A nanobody against a Sphingobacterium thioredoxin-like protein

The starting design was a nanobody that sat across a helix and the following loop of its target, a thioredoxin-like fold domain-containing protein from Sphingobacterium. All structures and effects described here were computed, not measured.

Target: MVFSESLPRKGEIMLVFYDPGCSHCQELAQEISTNLNKFTDTSIYFICMQDKAHIKGFINMFGKSLSGQPNVSFWRDPGTEFFEKFLPDNYPATYFYDAASRTLIRSLQGESTISAMF

Starting nanobody, numbered sequentially along the chain: EVQLVESGGGLVQPGGSLRLSCAASGGTFFRNSAGWFRQAPGKEREFVAAILVRGGITAYADSVKGRFTISADNSKNTAYLQMNSLKPEDTAVYYCAKSTRVGTFDWGQGTLVTVSS

Backbone model:
Amino acid sequence: MVFSESLPRKGEIMLVFYDPGCSHCQELAQEISTNLNKFTDTSIYFICMQDKAHIKGFINMFGKSLSGQPNVSFWRDPGTEFFEKFLPDNYPATYFYDAASRTLIRSLQGESTISAMF
Amino acid sequence: EVQLVESGGGLVQPGGSLRLSCAASGGTFFRNSAGWFRQAPGKEREFVAAILVRGGITAYADSVKGRFTISADNSKNTAYLQMNSLKPEDTAVYYCAKSTRVGTFDWGQGTLVTVSS
Repeated sequence: MVFSESLPRKGEIMLVFYDPGCSHCQELAQEISTNLNKFTDTSIYFICMQDKAHIKGFINMFGKSLSGQPNVSFWRDPGTEFFEKFLPDNYPATYFYDAASRTLIRSLQGESTISAMF
Repeated sequence: EVQLVESGGGLVQPGGSLRLSCAASGGTFFRNSAGWFRQAPGKEREFVAAILVRGGITAYADSVKGRFTISADNSKNTAYLQMNSLKPEDTAVYYCAKSTRVGTFDWGQGTLVTVSS
């Protein structure tokens, strides 16, 4: 996975580790969709271990407006890379990075609203 | 600070089994995740298995799939690693880990597993 090499070097990076069947993940995707103006300097990466069909279904039901945004990507982790690096605590697991320094600003576990993110 | 204590290591013949335990104190331990890593002599620490406790989601390194099983018991604040069909290549110090709020890991002191005939 080309996780760190393809990431931007300006603004913020937001990683969202999710599962398509998780209701909090579905809610978070919808929350971001209706508040895209708050993420104009943020590159958002939804990361899922499930197969491409489950990811496509999630996008079609909860993230259709997100898939059209140039700053939003949906990536698959087919292995264990995310668990090895993060040991996430709850779905959705959200991590904010400063893109230039690649330092963690904060993380949220199990949070389905954007108000806790700012 | 969460304190992690591994136990259950020992000497076992190839093909044998061991069950490792990781007991936690000082917090709401297994509401979160737990991981097992190992380090063989002269090698880098490597990932073995992880569990996302609330969802029951597990992940395994390819070298241990089908032989090792990670689990957790929140009532006992303990994570487990059941190791079956052990091979000499599994010889290592096994470490329990959990993530911190700042993106680092808390580590236990380790428990030695030796698989030899």

The nanobody's Ala50, Leu52, Ile57 and Ala59 in CDR2, with framework Phe47, gathered around Phe83 of the target helix, and Leu52 also reached the target loop from Asp89 to Tyr91. In CDR1, Asn32 rested on the target's Asp89, while Ser33 hydrogen-bonded to Asp89 and the Pro88 backbone. In CDR3, Ser99 hydrogen-bonded to the backbone of target Leu87, and Phe105 covered Lys85 through Leu87. Each mutant was compared with the template, meaning the best design so far.

The first mutant, Ser33 to Gly with Gly35 to Asn, was expected to reduce affinity greatly. No reliable binding pose emerged. Glycine lacks the hydrogen-bonding hydroxyl of Ser33, and asparagine adds bulk near the target's Leu87, so either could have been responsible.

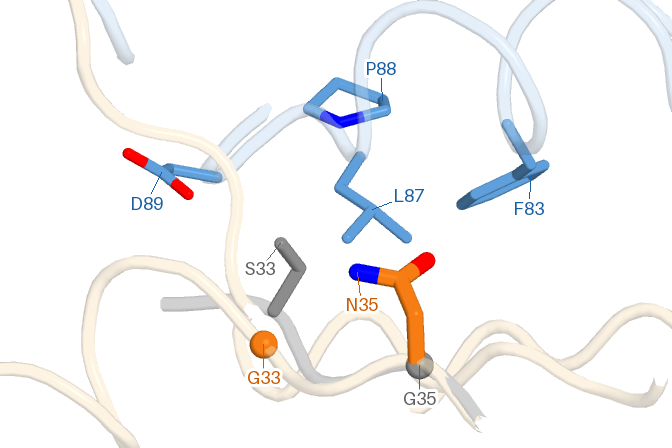
Ser33 to Gly and Gly35 to Asn, overlaid on the earlier pose near target Leu87 to Asp89, with old side chains gray, new ones orange and target residues blue. These views use one predicted model apiece and draw its polar contacts as dashes; some don't hold up in repeat predictions, and the text doesn't count them.

Lys98 to Tyr and Gly103 to Arg, both in CDR3, brought a large expected reduction in affinity. The original residues only grazed the target's Leu87 and Leu104, respectively. The mutant could not be placed with confidence, perhaps because the larger side chains disturbed the loop.

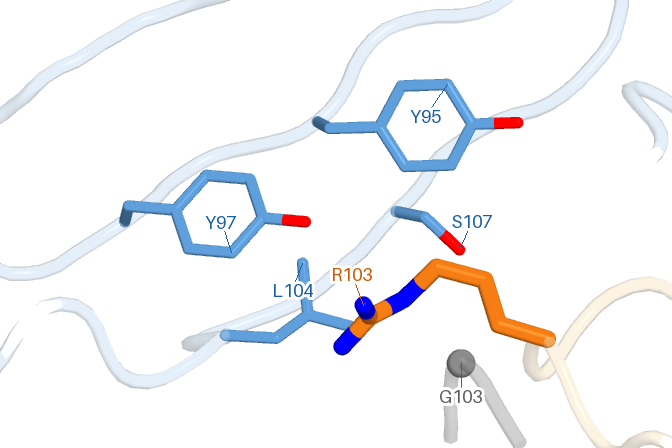
Gly103 to Arg, overlaid on the earlier pose near target Leu104 and Ser107.

Pairing Ala50 to Val with Leu52 to Gly was expected to reduce affinity sharply. Both original residues lay against the target's Phe83, and the mutant had no dependable pose. Valine may have crowded that ring, or glycine may have left it exposed.

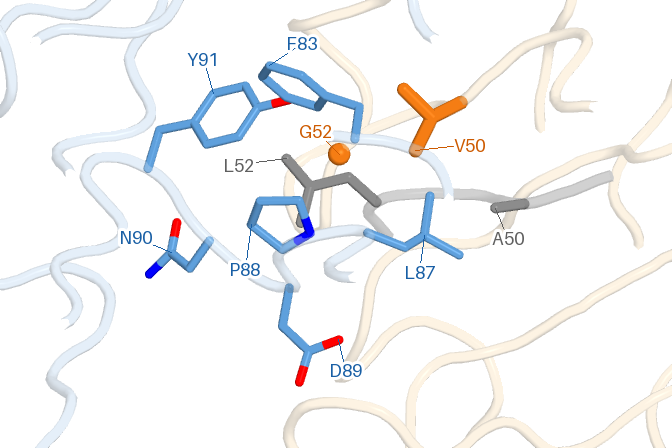
Ala50 to Val and Leu52 to Gly beside target Phe83 and Leu87 to Tyr91.

Expected affinity fell steeply with Gly35 to Asp and Leu52 to Phe. The pose became uncertain. Possible causes were a charge beside the target's nonpolar Leu87 and a rigid ring where leucine had fitted between Phe83 and the target loop.

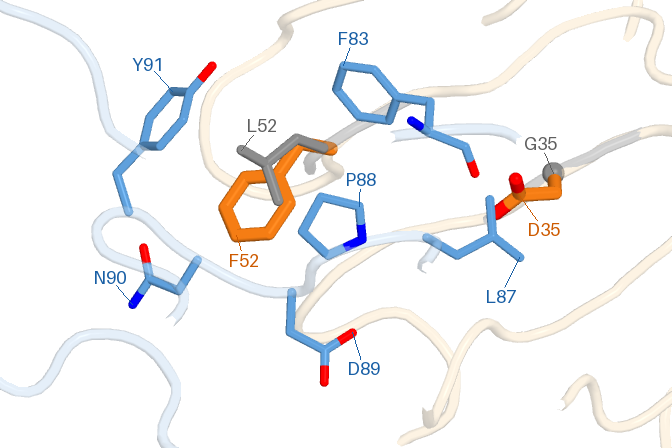
Gly35 to Asp and Leu52 to Phe, overlaid on the earlier pose near target Phe83 and Leu87.

Asn32 to Arg, on its own, was expected to reduce affinity greatly. Asparagine had rested on the target's Asp89, and although arginine might seem a natural partner for that acid, no trustworthy pose resulted. The contacts did not explain why.

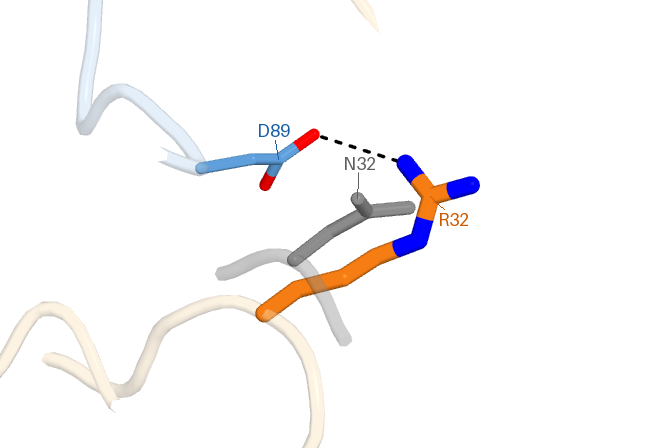
Asn32 to Arg beside target Asp89.

For Phe105 to Met, the expectation was much lower affinity. The ring had covered the target's Lys85, Phe86 and Leu87, and without it the binding pose was unresolved. Methionine is also nonpolar, which suggests that the broad, flat shape mattered.

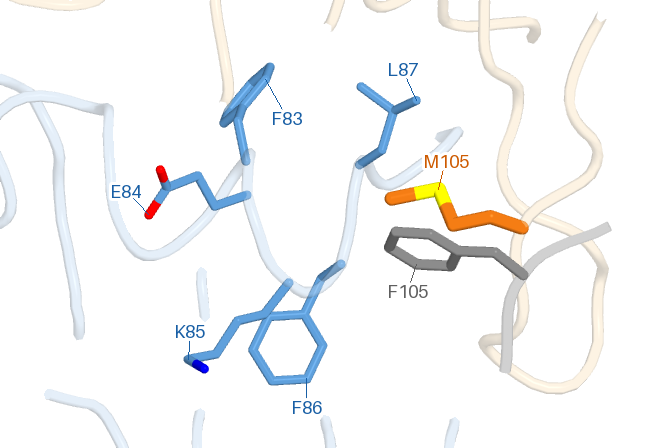
Phe105 to Met beside target Lys85, Phe86 and Leu87.

Arg54 to Ser, in CDR2, left expected affinity about the same. Serine hydrogen-bonded to the target's Asn90, which arginine had only brushed, but the nanobody's Ser33 lost its bond to the Pro88 backbone. Gain and loss may have cancelled, and the starting design remained the template.

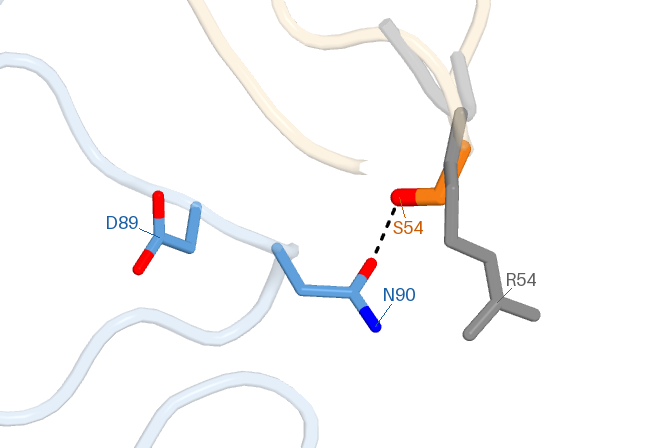
Arg54 to Ser beside target Asp89 and Asn90.

Leu52 to Met was expected to enhance affinity greatly. Methionine kept leucine's contacts with the target's Phe83, Asp89, Asn90 and Tyr91, and added Pro88. Its longer, unbranched chain probably followed this surface more closely, outweighing the loss of the Ser33 bond to the Pro88 backbone and of Ser99's packing against Leu87. This mutant became the template.

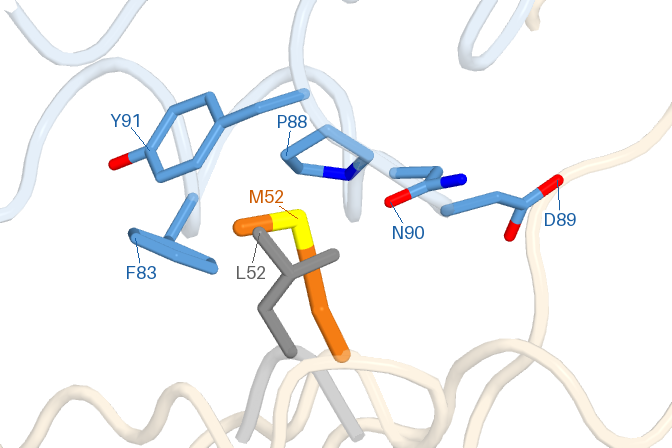
Leu52 to Met among target Phe83 and Pro88 to Tyr91.

With Ile57 to Tyr, expected affinity hardly moved. Both side chains leaned on the target's Tyr91, so the ring apparently offered nothing extra, and isoleucine stayed.

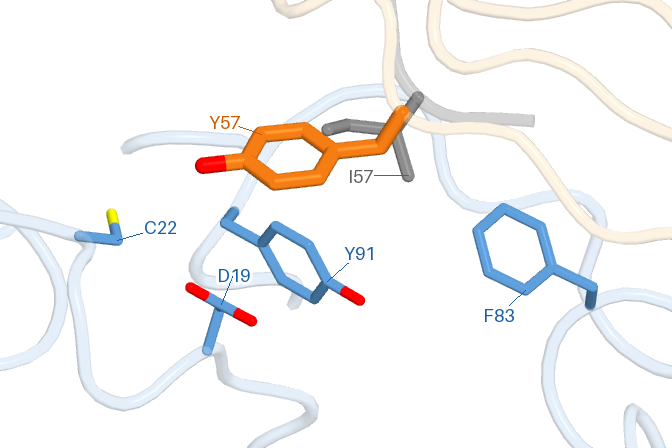
Ile57 to Tyr near target Phe83 and Tyr91.

Gly35 to Ala together with Ser99 to Asp was expected to reduce affinity severely. No convincing pose remained. Ser99 had hydrogen-bonded to the backbone of target Leu87, and aspartate cannot normally donate such a bond, though even alanine's methyl group might have crowded position 35.

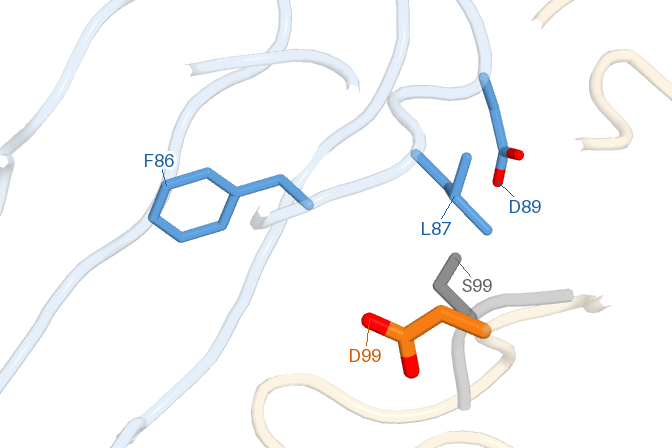
Ser99 to Asp, overlaid on the earlier pose near target Phe86, Leu87 and Asp89.

Combining Met52 to His with Lys98 to Ile cut expected affinity heavily. The mutant had no secure pose. A polar ring seems a poor substitute for methionine against the target's Phe83 and Pro88, but the replacement at 98, near Leu87, could also have contributed.

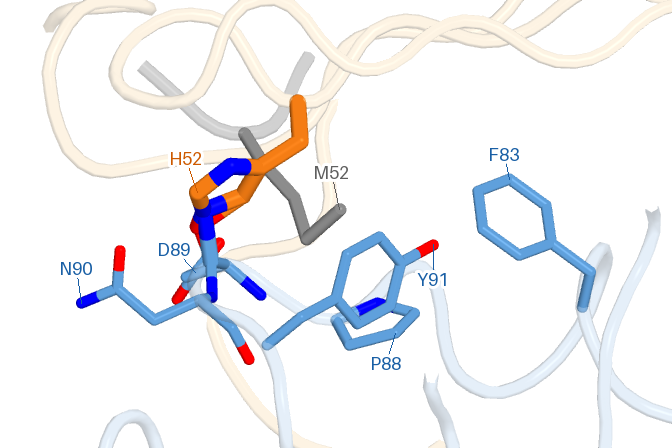
Met52 to His among target Phe83 and Pro88 to Tyr91.

Arg31 to Leu with Val102 to Gly was expected to enhance affinity. Position 31 in CDR1 had no lasting target contact before or after, and position 102 in CDR3 still only skimmed the target's Leu104. The nanobody's Met52, however, now reached Phe17 on a target strand. The effect may have been an indirect settling of the interface, and neither replacement could be credited alone. Both entered the template.

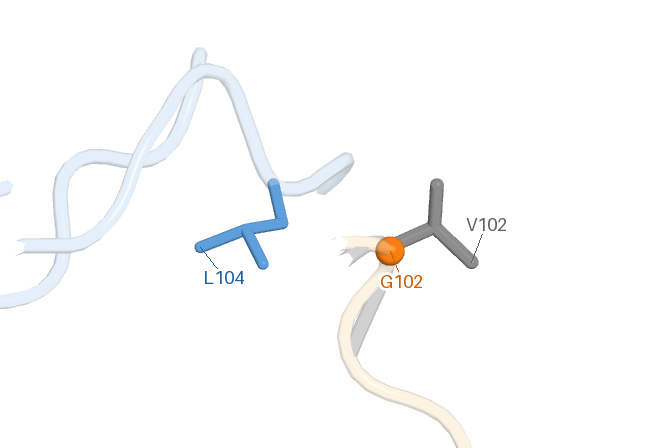
Val102 to Gly near target Leu104.

Ala59 to Met with Ala97 to Val was expected to reduce affinity. The new methionine kept the target's Thr80 and Phe83 and added its Met49, while valine pressed on Leu87, which alanine had scarcely met. Yet the nanobody's Met52 lost target Phe17, so the added bulk may have displaced a more useful contact. The alanines stayed.

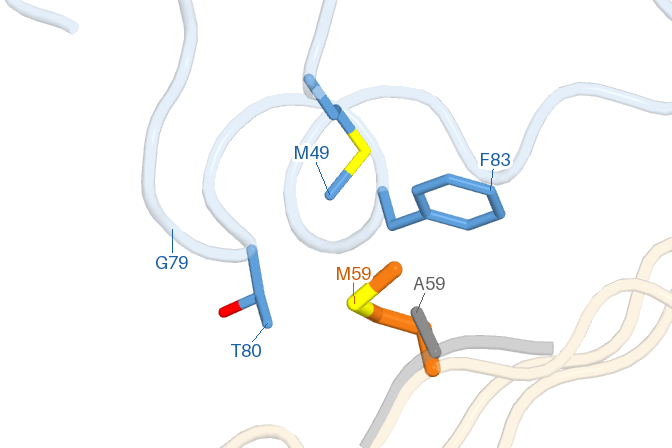
Ala59 to Met near target Met49, Thr80 and Phe83.

Ile57 to Val and Gly102 to Ala made little difference to expected affinity. Valine still met the target's Tyr91, and alanine, like glycine, lay at the fringe of Leu104. The template was kept.

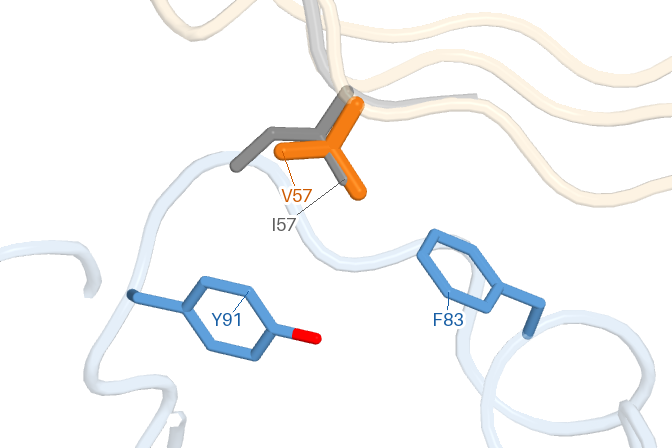
Ile57 to Val near target Phe83 and Tyr91.

A large reduction in affinity was expected from Ser33 to His with Gly35 to Met. In this template, Ser33 hydrogen-bonded to the target's Asp89 and the Leu87 backbone. The mutant could not be positioned reliably, plausibly because there was too little room for larger side chains against that loop.

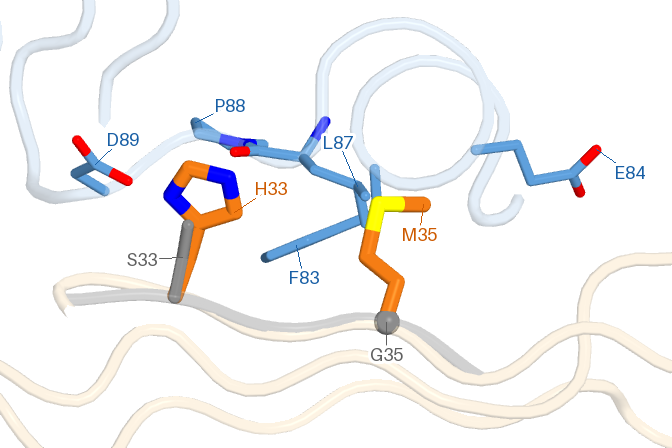
Ser33 to His and Gly35 to Met, overlaid on the earlier pose near target Leu87 to Asp89.

Asn32 to Arg, this time with Arg101 to Leu, was expected to leave affinity essentially unchanged. Arginine rested on the target's Asp89 as asparagine had, while position 101 stayed near Leu104 and lost a faint contact with Ser107. The earlier penalty for Arg32 therefore seemed to depend on the surrounding sequence. Neither replacement was retained.

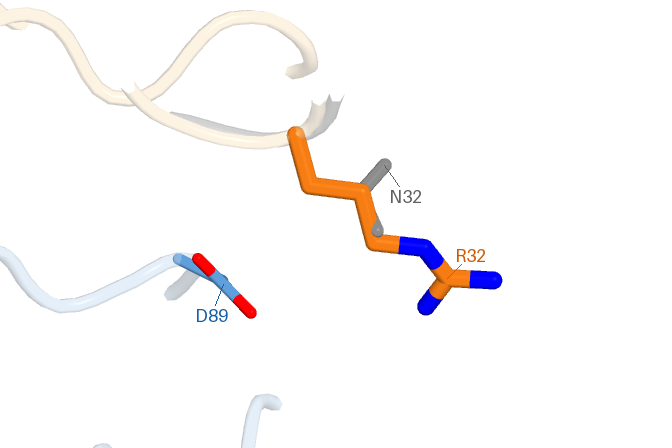
Asn32 to Arg beside target Asp89.

Arg54 to Pro with Phe105 to Ser was expected to reduce affinity drastically. Proline settled against the target's Asn90, but serine lost Lys85 and Phe86 and hardly reached Leu87, and the nanobody's Met52 lost Phe17. Given the earlier methionine result at 105, removal of the ring was the likelier cause.

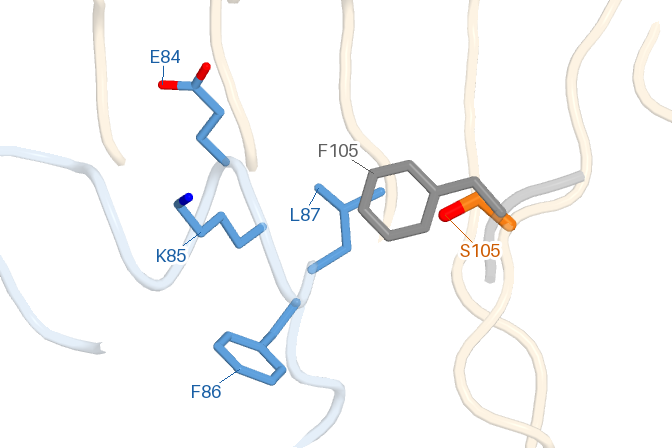
Phe105 to Ser near target Lys85, Phe86 and Leu87.

The best design overall carried Arg31 to Leu, Leu52 to Met and Val102 to Gly. Its interface was confidently predicted, and its expected affinity was far above that of the starting design.

Final nanobody: EVQLVESGGGLVQPGGSLRLSCAASGGTFFLNSAGWFRQAPGKEREFVAAIMVRGGITAYADSVKGRFTISADNSKNTAYLQMNSLKPEDTAVYYCAKSTRGGTFDWGQGTLVTVSS

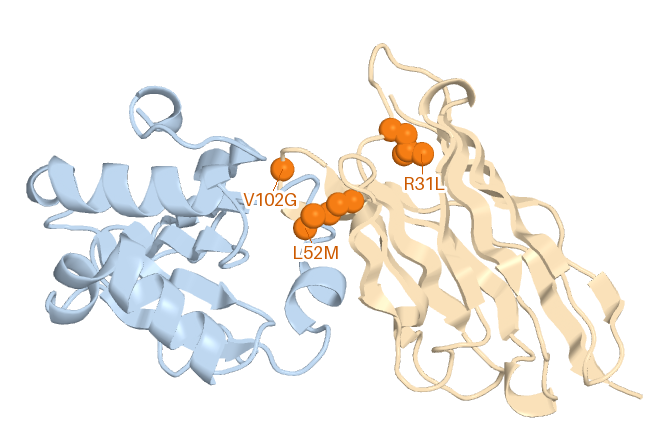
The final complex, with the target pale blue, the nanobody pale orange and the side chains that differ from the start as orange spheres.

Against this target, the predictions favored a flexible, nonpolar methionine at nanobody position 52, spanning the target's Phe17, Phe83 and Pro88 to Tyr91. They also favored an aromatic ring at 105 over target Lys85 to Leu87, and small hydrogen-bonding serines at 33 and 99 for Asp89 and the Leu87 backbone. Nanobody Phe47, Ala50 and Ala59 completed the surface facing target Thr80, Phe83 and Glu84, while position 57 tolerated isoleucine, valine or tyrosine against Tyr91.

The predictions argued against removing the ring at 105, and gave no advantage to arginine at 32 despite the target's nearby acid. They also discouraged replacing Gly35 or Lys98, enlarging Ala50, Ala59 or Ala97, and putting glycine or a ring at 52, although those warnings, like the case for the two serines, rested on paired replacements.